# An antibody Fv against the helical face of CutA

The target was CutA, the divalent-cation tolerance protein. Its site was a mostly helical surface, with lysines and arginines around a small hydrophobic patch and a loop alongside.

Target sequence: MKNIIIFITTGSKKEAEVIARDLVGKRLAACVSILPSVESVYTWKGRIQASKECLLIAKTEDRLFLKVEKAVKRLHSYECPEIVAFQLSKGSADYMRWIKESTGD

Starting Fv: VH: QVQLVQSGAELKKPGSSVKVSCKASGYIGETDNFNWVKQAPGQGLEWIGRILPALGNAHYNQDFKDKATLTVDKSTNTAYMELSSLRSEDTAVYYCARDNDDYFDDWGQGTLVTVSS VL: DIQMTQSPSTLSASVGDRVTITCKASENIGDDLSWYQQKPGKAPKLLIYGASSLFTGVPSRFSGSGSGTDFTLTISSLQPDDFATYYCGQAHKYPHTFGQGTKVEVK

The two are predicted to dock like this:
Amino acid sequence: MKNIIIFITTGSKKEAEVIARDLVGKRLAACVSILPSVESVYTWKGRIQASKECLLIAKTEDRLFLKVEKAVKRLHSYECPEIVAFQLSKGSADYMRWIKESTGD
Amino acid sequence: QVQLVQSGAELKKPGSSVKVSCKASGYIGETDNFNWVKQAPGQGLEWIGRILPALGNAHYNQDFKDKATLTVDKSTNTAYMELSSLRSEDTAVYYCARDNDDYFDDWGQGTLVTVSS
Amino acid sequence: DIQMTQSPSTLSASVGDRVTITCKASENIGDDLSWYQQKPGKAPKLLIYGASSLFTGVPSRFSGSGSGTDFTLTISSLQPDDFATYYCGQAHKYPHTFGQGTKVEVK
């Protein structure tokens, strides 16, 4: 049973908080950490842009990714939000077990 | 458990606009969306978009992006849909519906908008 | 956009018949499918959510099955109240889309 971290970028802290509470409340994530101030730099229409955003770091099981994506998109203000996952190749056994116990039905 | 009551039927001329309301009585959770659905006479159902009252953000079906504008008044639990530049093909019954992950589990009674020259 | 295709478009049946309506999605939607019943002049009414979960207050003669791309609504013994139009709808991604409908009418 593989655990993952999911990065989710939001345009505001209020949006991040609503999404975080929803994911944890539905047991789609064991924990969601919110980094309240992230500056995103990117190219848009040939020009470099910078935006202030929030970053959510959701800790969950790999099998729940699609459910997380659906739940996030239902609430998210962006048409194509950043929702990307990283596999946890290693973690402390107690913490990895807690993720599994805190997610799913 | 939520009752959705929509505004009454509208008869409109081409080129005008109309604003349909949908008032919720009962609990509206922080993740509940108001959805709007079009049903032209004798036709099926077409999703227009949704608005999330907690954040005030909307998401539109691309086919309705230049036609519909969704707003919400959180103080009265009332969602609004404004249709602009009305044409005959906009004649339809328009429904509001709530979702909270149970798909569209509560529907308003519908509002007939008739556009005739 | 996810296209939802229902079969048949119209179905003639008698009270007591077993009625089967199918819905096919143009891509895998897991179990993110609902079935709705609509009578003339009335709003749609949710019957089935999550492909197979019976909504509260809906008679047990209604059942749903399927996952992925192929879904079925079954009415085990048609009652007079069941003559209506039935729609499938997907909530897998935006825009939400519906099948074109299946009218179940008196034979």

The structures and outcomes here were computed from a model of the interface, and none was measured. Numbering runs sequentially along each chain. Antibody residues are marked heavy or light, and all others belong to CutA.

## The heavy chain around Val18 and Leu75

The first mutant, with aspartate in place of heavy Glu30, ranked lower than the starting design. Glutamate had lain against Val18 and formed a salt bridge with Arg21, whereas aspartate only grazed Val18. The same charge on a shorter side chain probably lacked the reach, and a new hydrogen bond from the heavy Asn100 backbone to Arg74 did not compensate.

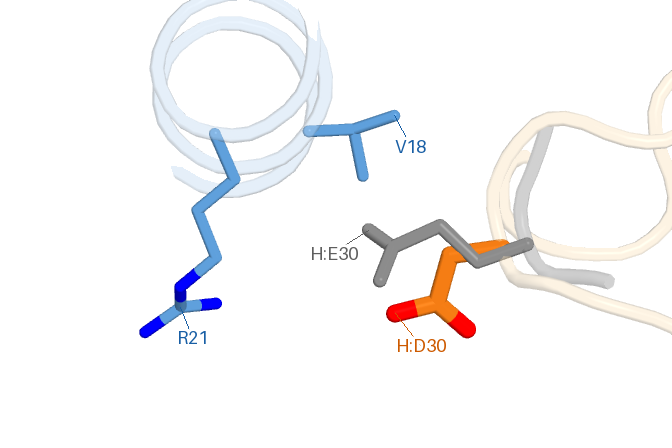
Aspartate in place of heavy Glu30 near Val18 and Arg21, with the old side chain gray, the new one orange and target residues blue. These views use one predicted model apiece and draw its polar contacts as dashes; the description keeps to bonds found in a majority of the models.

Valine in place of heavy Thr31, glutamine in place of heavy Arg50 and arginine in place of heavy Asn57 made binding far less likely, by the model. Threonine had touched Asp22 and Leu75, while the other two had hydrogen-bonded to the target backbone from Arg74 to His76. The mutant could not be placed reliably, and no single replacement could be blamed.

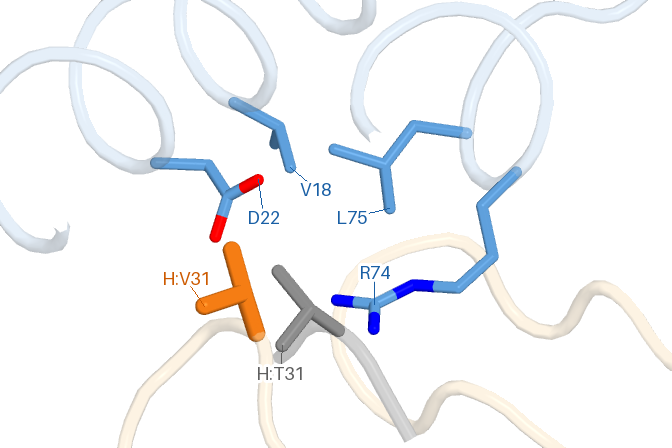
Valine in place of heavy Thr31, with Val18, Asp22, Arg74 and Leu75.

With glutamate in place of heavy Arg50, asparagine in place of heavy Leu55 and lysine in place of heavy Asn100, the Fv ranked far lower. Its pose was uncertain. Plausibly, glutamate could not donate hydrogen bonds to backbone carbonyls, asparagine covered Val18 less well than leucine, or lysine repelled Arg74.

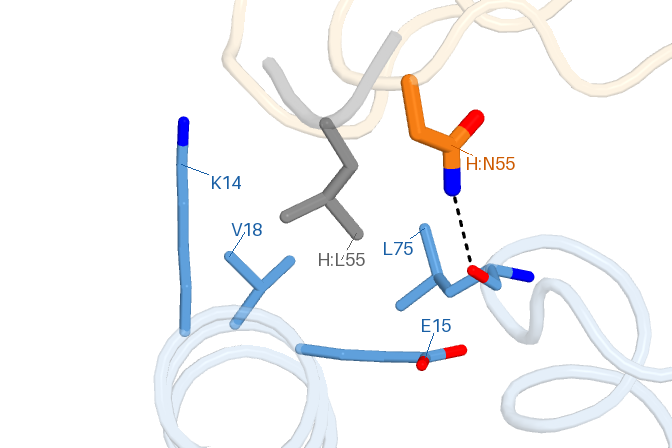
Asparagine in place of heavy Leu55, with Lys14, Glu15, Val18 and Leu75.

## The flanks of the site

Glutamate in place of light Asp32 left predicted binding about the same. Both acids rested on Lys70 and paired with its charge, so the flexible lysine apparently accommodated either length.

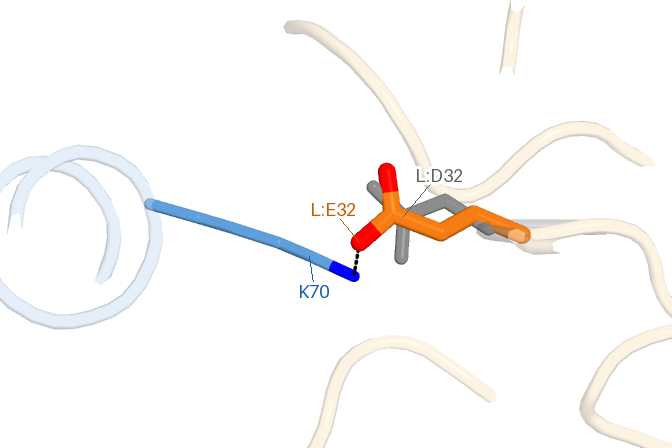
Glutamate in place of light Asp32, beside Lys70.

Asparagine in place of heavy His59 came out level in the prediction. Histidine's packing against Glu79 gave way to a glancing contact with His76. The Arg74 backbone lost its hydrogen bonds from heavy Asn33 and heavy Arg50 but gained one from light Tyr94, which may have compensated.

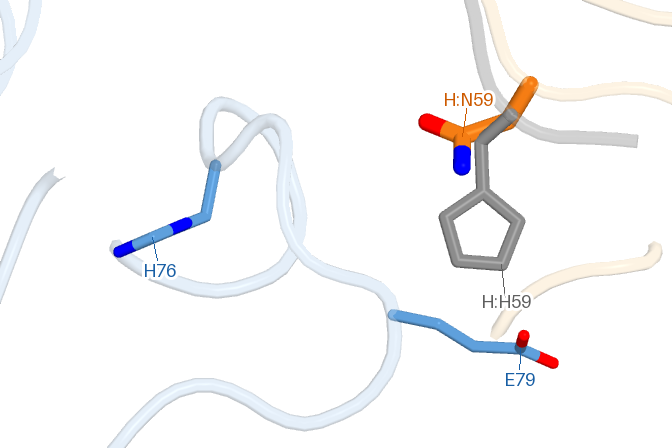
Asparagine in place of heavy His59, with His76 and Glu79.

Lysine in place of heavy Glu30, isoleucine in place of heavy Leu55 and glutamate in place of light Asp32 were predicted to destabilize the complex greatly. No dependable structure emerged. The light replacement had been neutral alone, so suspicion fell on the heavy pair: lysine would face Arg21 with a like charge, and isoleucine might fit differently over Val18.

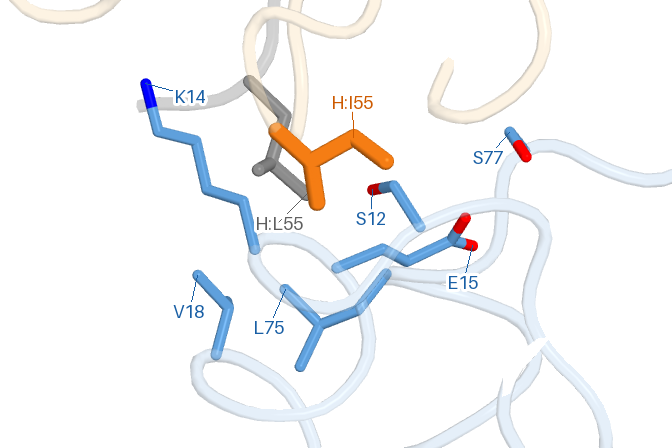
Isoleucine in place of heavy Leu55, with Ser12, Lys14, Glu15, Val18, Leu75 and Ser77.

## Around Arg74

Leucine in place of light Tyr94 hardly moved the ranking. The ring had leaned on Arg74, while leucine found no lasting partner. Heavy Arg50 exchanged its hydrogen bonds for packing on Arg74, and heavy His59 bonded to the His76 backbone, suggesting that neighbors could make up for the ring.

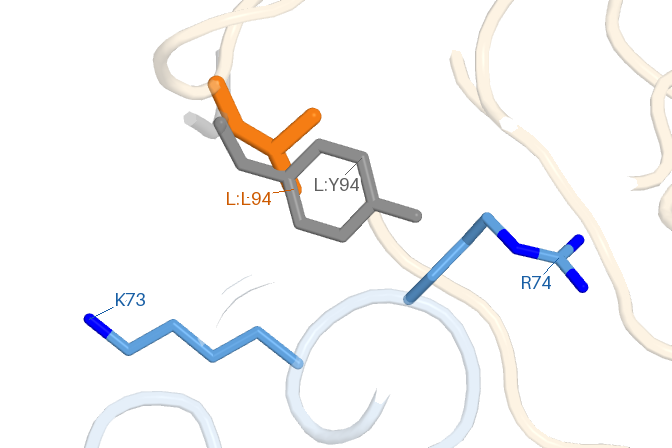
Leucine in place of light Tyr94, with Lys73 and Arg74.

Isoleucine in place of heavy Arg50 was predicted to weaken binding severely. Arginine had reached the backbone of Arg74 and His76, and without it the model settled on no clear pose. Other mutants had shed those hydrogen bonds harmlessly, so arginine's length or charge probably mattered too. Its loss may also explain the earlier triple mutants that removed it.

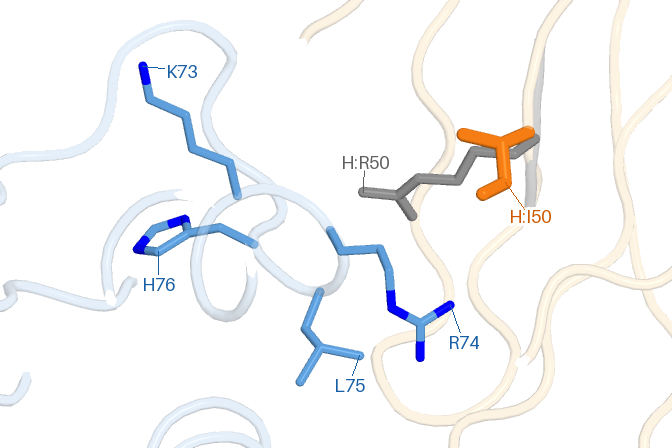
Isoleucine in place of heavy Arg50, laid onto the earlier design's pose, with Lys73, Arg74, Leu75 and His76.

Alanine in place of heavy Asn33 came out ahead in the prediction, displacing the starting Fv as the best design so far. It gave up a hydrogen bond to the Arg74 backbone and scarcely touched that residue. Heavy Arg50 released His76 and lay against Arg74 despite their like charges, while heavy Leu55 reached Leu75. The smaller side chain may have let its neighbors settle closer.

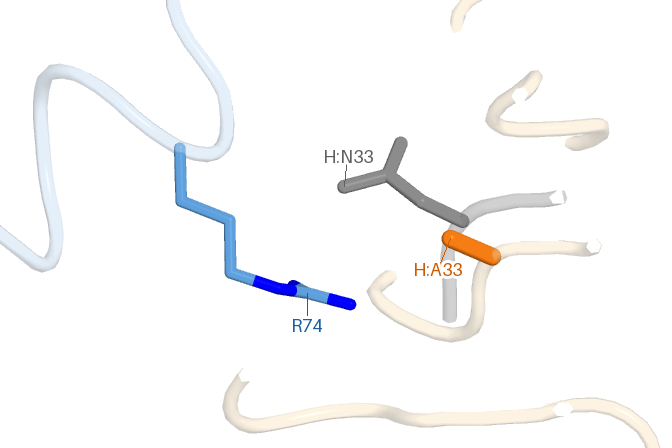
Alanine in place of heavy Asn33, beside Arg74.

On that background, serine in place of heavy Thr31 was predicted to strengthen binding, and it too was kept. Serine preserved the packing on Asp22 and Leu75 and the backbone hydrogen bond to Arg74, and added a hydrogen bond to Asp22. Without threonine's methyl group, the hydroxyl was perhaps freer to turn toward the carboxylate.

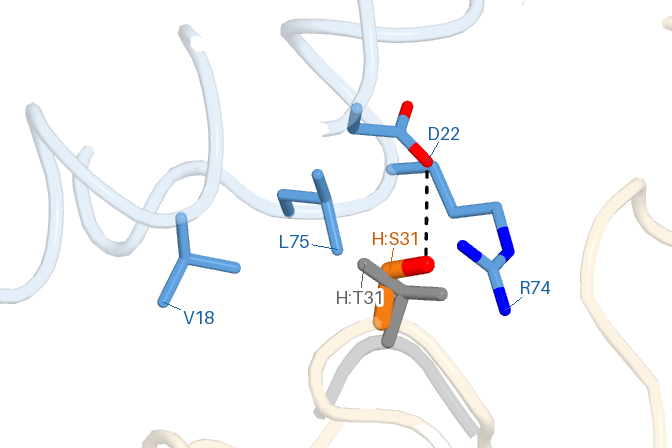
Serine in place of heavy Thr31, with Val18, Asp22, Arg74 and Leu75.

The next mutant carried glutamine in place of heavy Leu52, aspartate in place of heavy Asn100 and phenylalanine in place of light Tyr94, and ranked far below the best design so far. Leucine had covered Leu75, the asparagine backbone had bonded to Lys26 and Arg74, and tyrosine had only brushed Arg74. A polar amide against Leu75 was a plausible culprit, but there was no trustworthy pose to check.

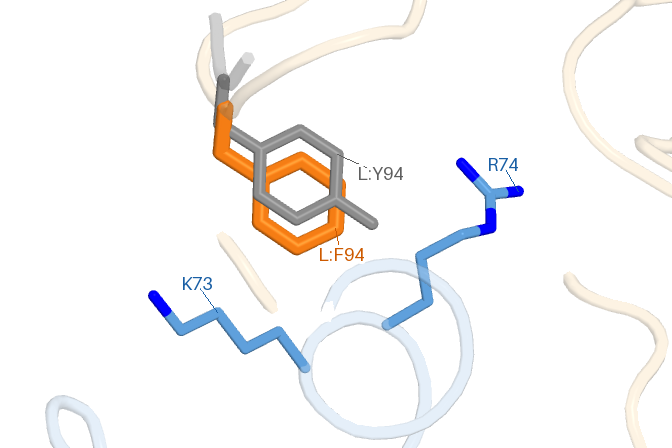
Phenylalanine in place of light Tyr94, with Lys73 and Arg74.

## Lys70 and Lys26

Tyrosine in place of heavy Asp32, asparagine in place of light Asp32 and tyrosine in place of light Ala91 came out behind in the prediction. Heavy position 32 stayed marginal. Light Tyr91 added packing on Lys70, but light Asn32 lost the salt bridge to it. That missing charge may have been the cost, along with heavy-chain contacts lost at Leu75.

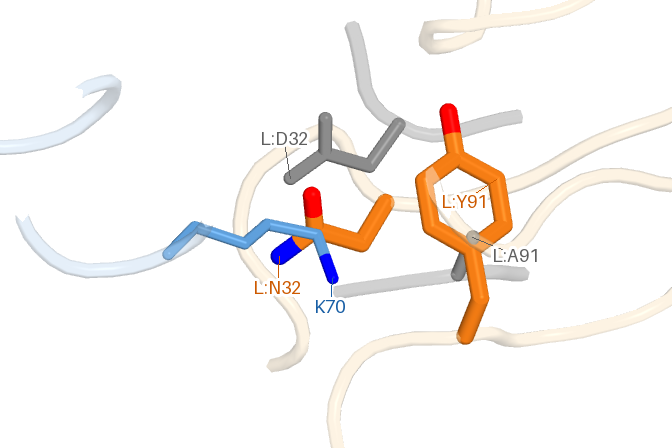
Asparagine in place of light Asp32 and tyrosine in place of light Ala91, around Lys70.

Threonine in place of heavy Asp101, glutamate in place of heavy Asp105 and aspartate in place of light Ala91 were predicted to stabilize the complex, and all were carried forward. Heavy Asp101 had by then only skimmed Lys26, whereas threonine hydrogen-bonded to it. Light Asp91 kept the backbone hydrogen bond to Lys70 and added a salt bridge. Heavy position 105 made no steady target contact in either form. The lysine contacts probably explained the gain, though their shares could not be separated.

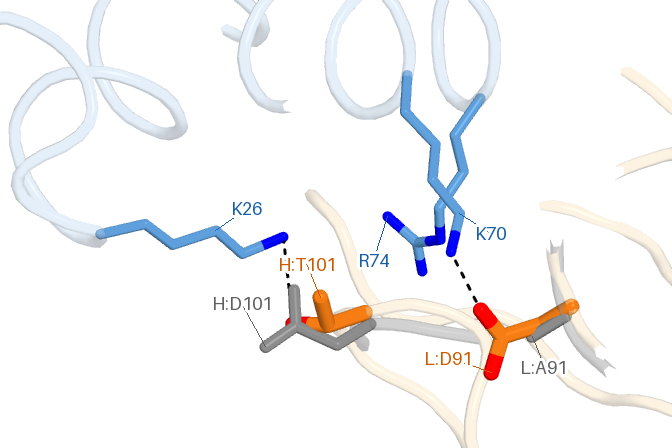
Threonine in place of heavy Asp101 and aspartate in place of light Ala91, with Lys26, Lys70 and Arg74.

## Heavy CDR2, heavy CDR3 and the light-chain rim

With valine in place of heavy Ala54, the Fv was about as likely to bind, by the model, as the best design so far. Its backbone gained a hydrogen bond to Lys14 while heavy Ser31 lost packing on Asp22, possibly an even trade.

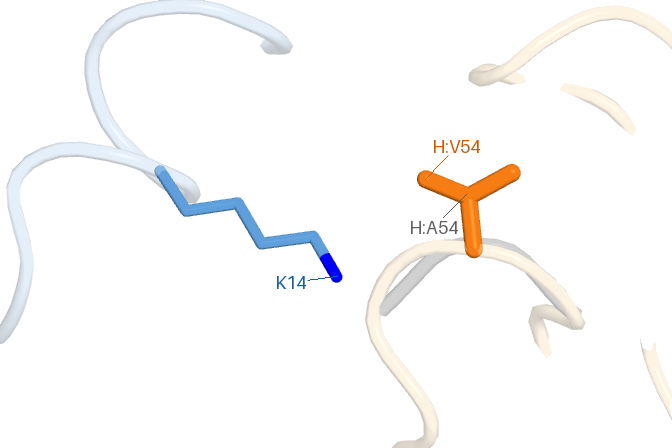
Valine in place of heavy Ala54, beside Lys14.

Glycine in place of heavy Asp102, tyrosine in place of light Gly30 and arginine in place of light His92 left the ranking essentially unchanged. Tyrosine met Leu66 and arginine paired with Glu69. These gains may have offset the loss of the aspartate's salt bridge to Arg74 and of heavy-chain contacts with Leu75 and Lys26.

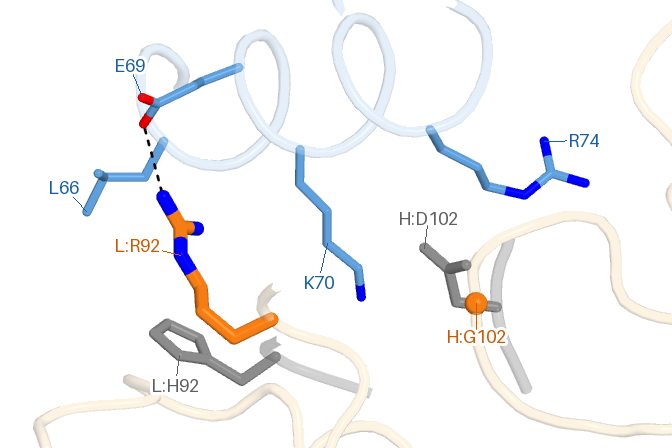
Glycine in place of heavy Asp102 and arginine in place of light His92, with Leu66, Glu69, Lys70 and Arg74.

Isoleucine in place of heavy Leu52, valine in place of heavy Ala54 and glycine in place of heavy Asp102 made little difference to predicted binding. Isoleucine still covered Leu75, and the valine backbone again bonded to Lys14. The aspartate's salt bridge disappeared, but light Tyr94 engaged Arg74, perhaps standing in for it.

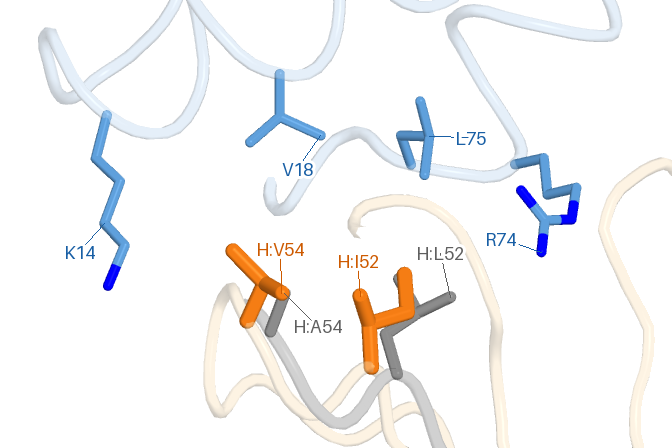
Isoleucine in place of heavy Leu52 and valine in place of heavy Ala54, with Lys14, Val18, Arg74 and Leu75.

## The whole interface

The best design overall combined heavy Ser31, heavy Ala33, heavy Thr101, heavy Glu105 and light Asp91. It ranked far above the start, with a confidently predicted interface.

Final Fv: VH: QVQLVQSGAELKKPGSSVKVSCKASGYIGESDAFNWVKQAPGQGLEWIGRILPALGNAHYNQDFKDKATLTVDKSTNTAYMELSSLRSEDTAVYYCARDNTDYFEDWGQGTLVTVSS VL: DIQMTQSPSTLSASVGDRVTITCKASENIGDDLSWYQQKPGKAPKLLIYGASSLFTGVPSRFSGSGSGTDFTLTISSLQPDDFATYYCGQDHKYPHTFGQGTKVEVK

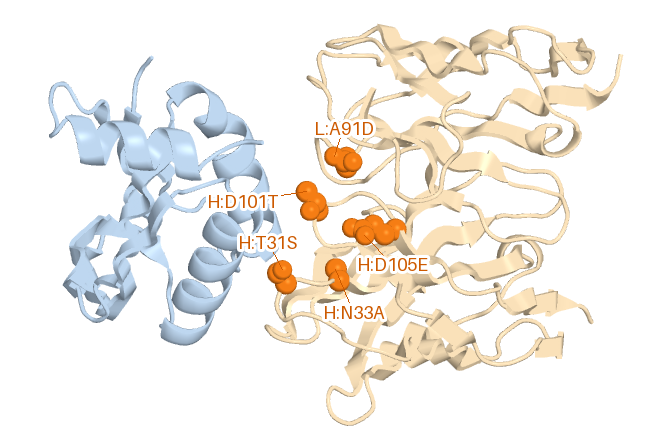
The final complex, with CutA pale blue, the Fv pale orange and side chains that differ from the start as orange spheres.

The predictions favored acids facing CutA's basic residues: a long one at heavy 30 for Arg21, aspartates at heavy 99 and 102 for Arg74, and acids at light 32 and 91 for Lys70. Of these, heavy Asp102 was dispensable when other contacts appeared. They also favored arginine at heavy 50, a small hydroxyl at heavy 31, alanine at heavy 33 and aliphatic side chains at heavy 52 and 55 over Leu75 and Val18. The evidence for those aliphatic residues, for light Asp91 and for heavy Thr101 at Lys26 came only from combined replacements.

The clearest things to avoid were removing heavy Arg50 and shortening heavy Glu30. Less certainly, the model disfavored a positive charge opposite Arg21, polar residues on the hydrophobic patch and loss of the acid at light 32.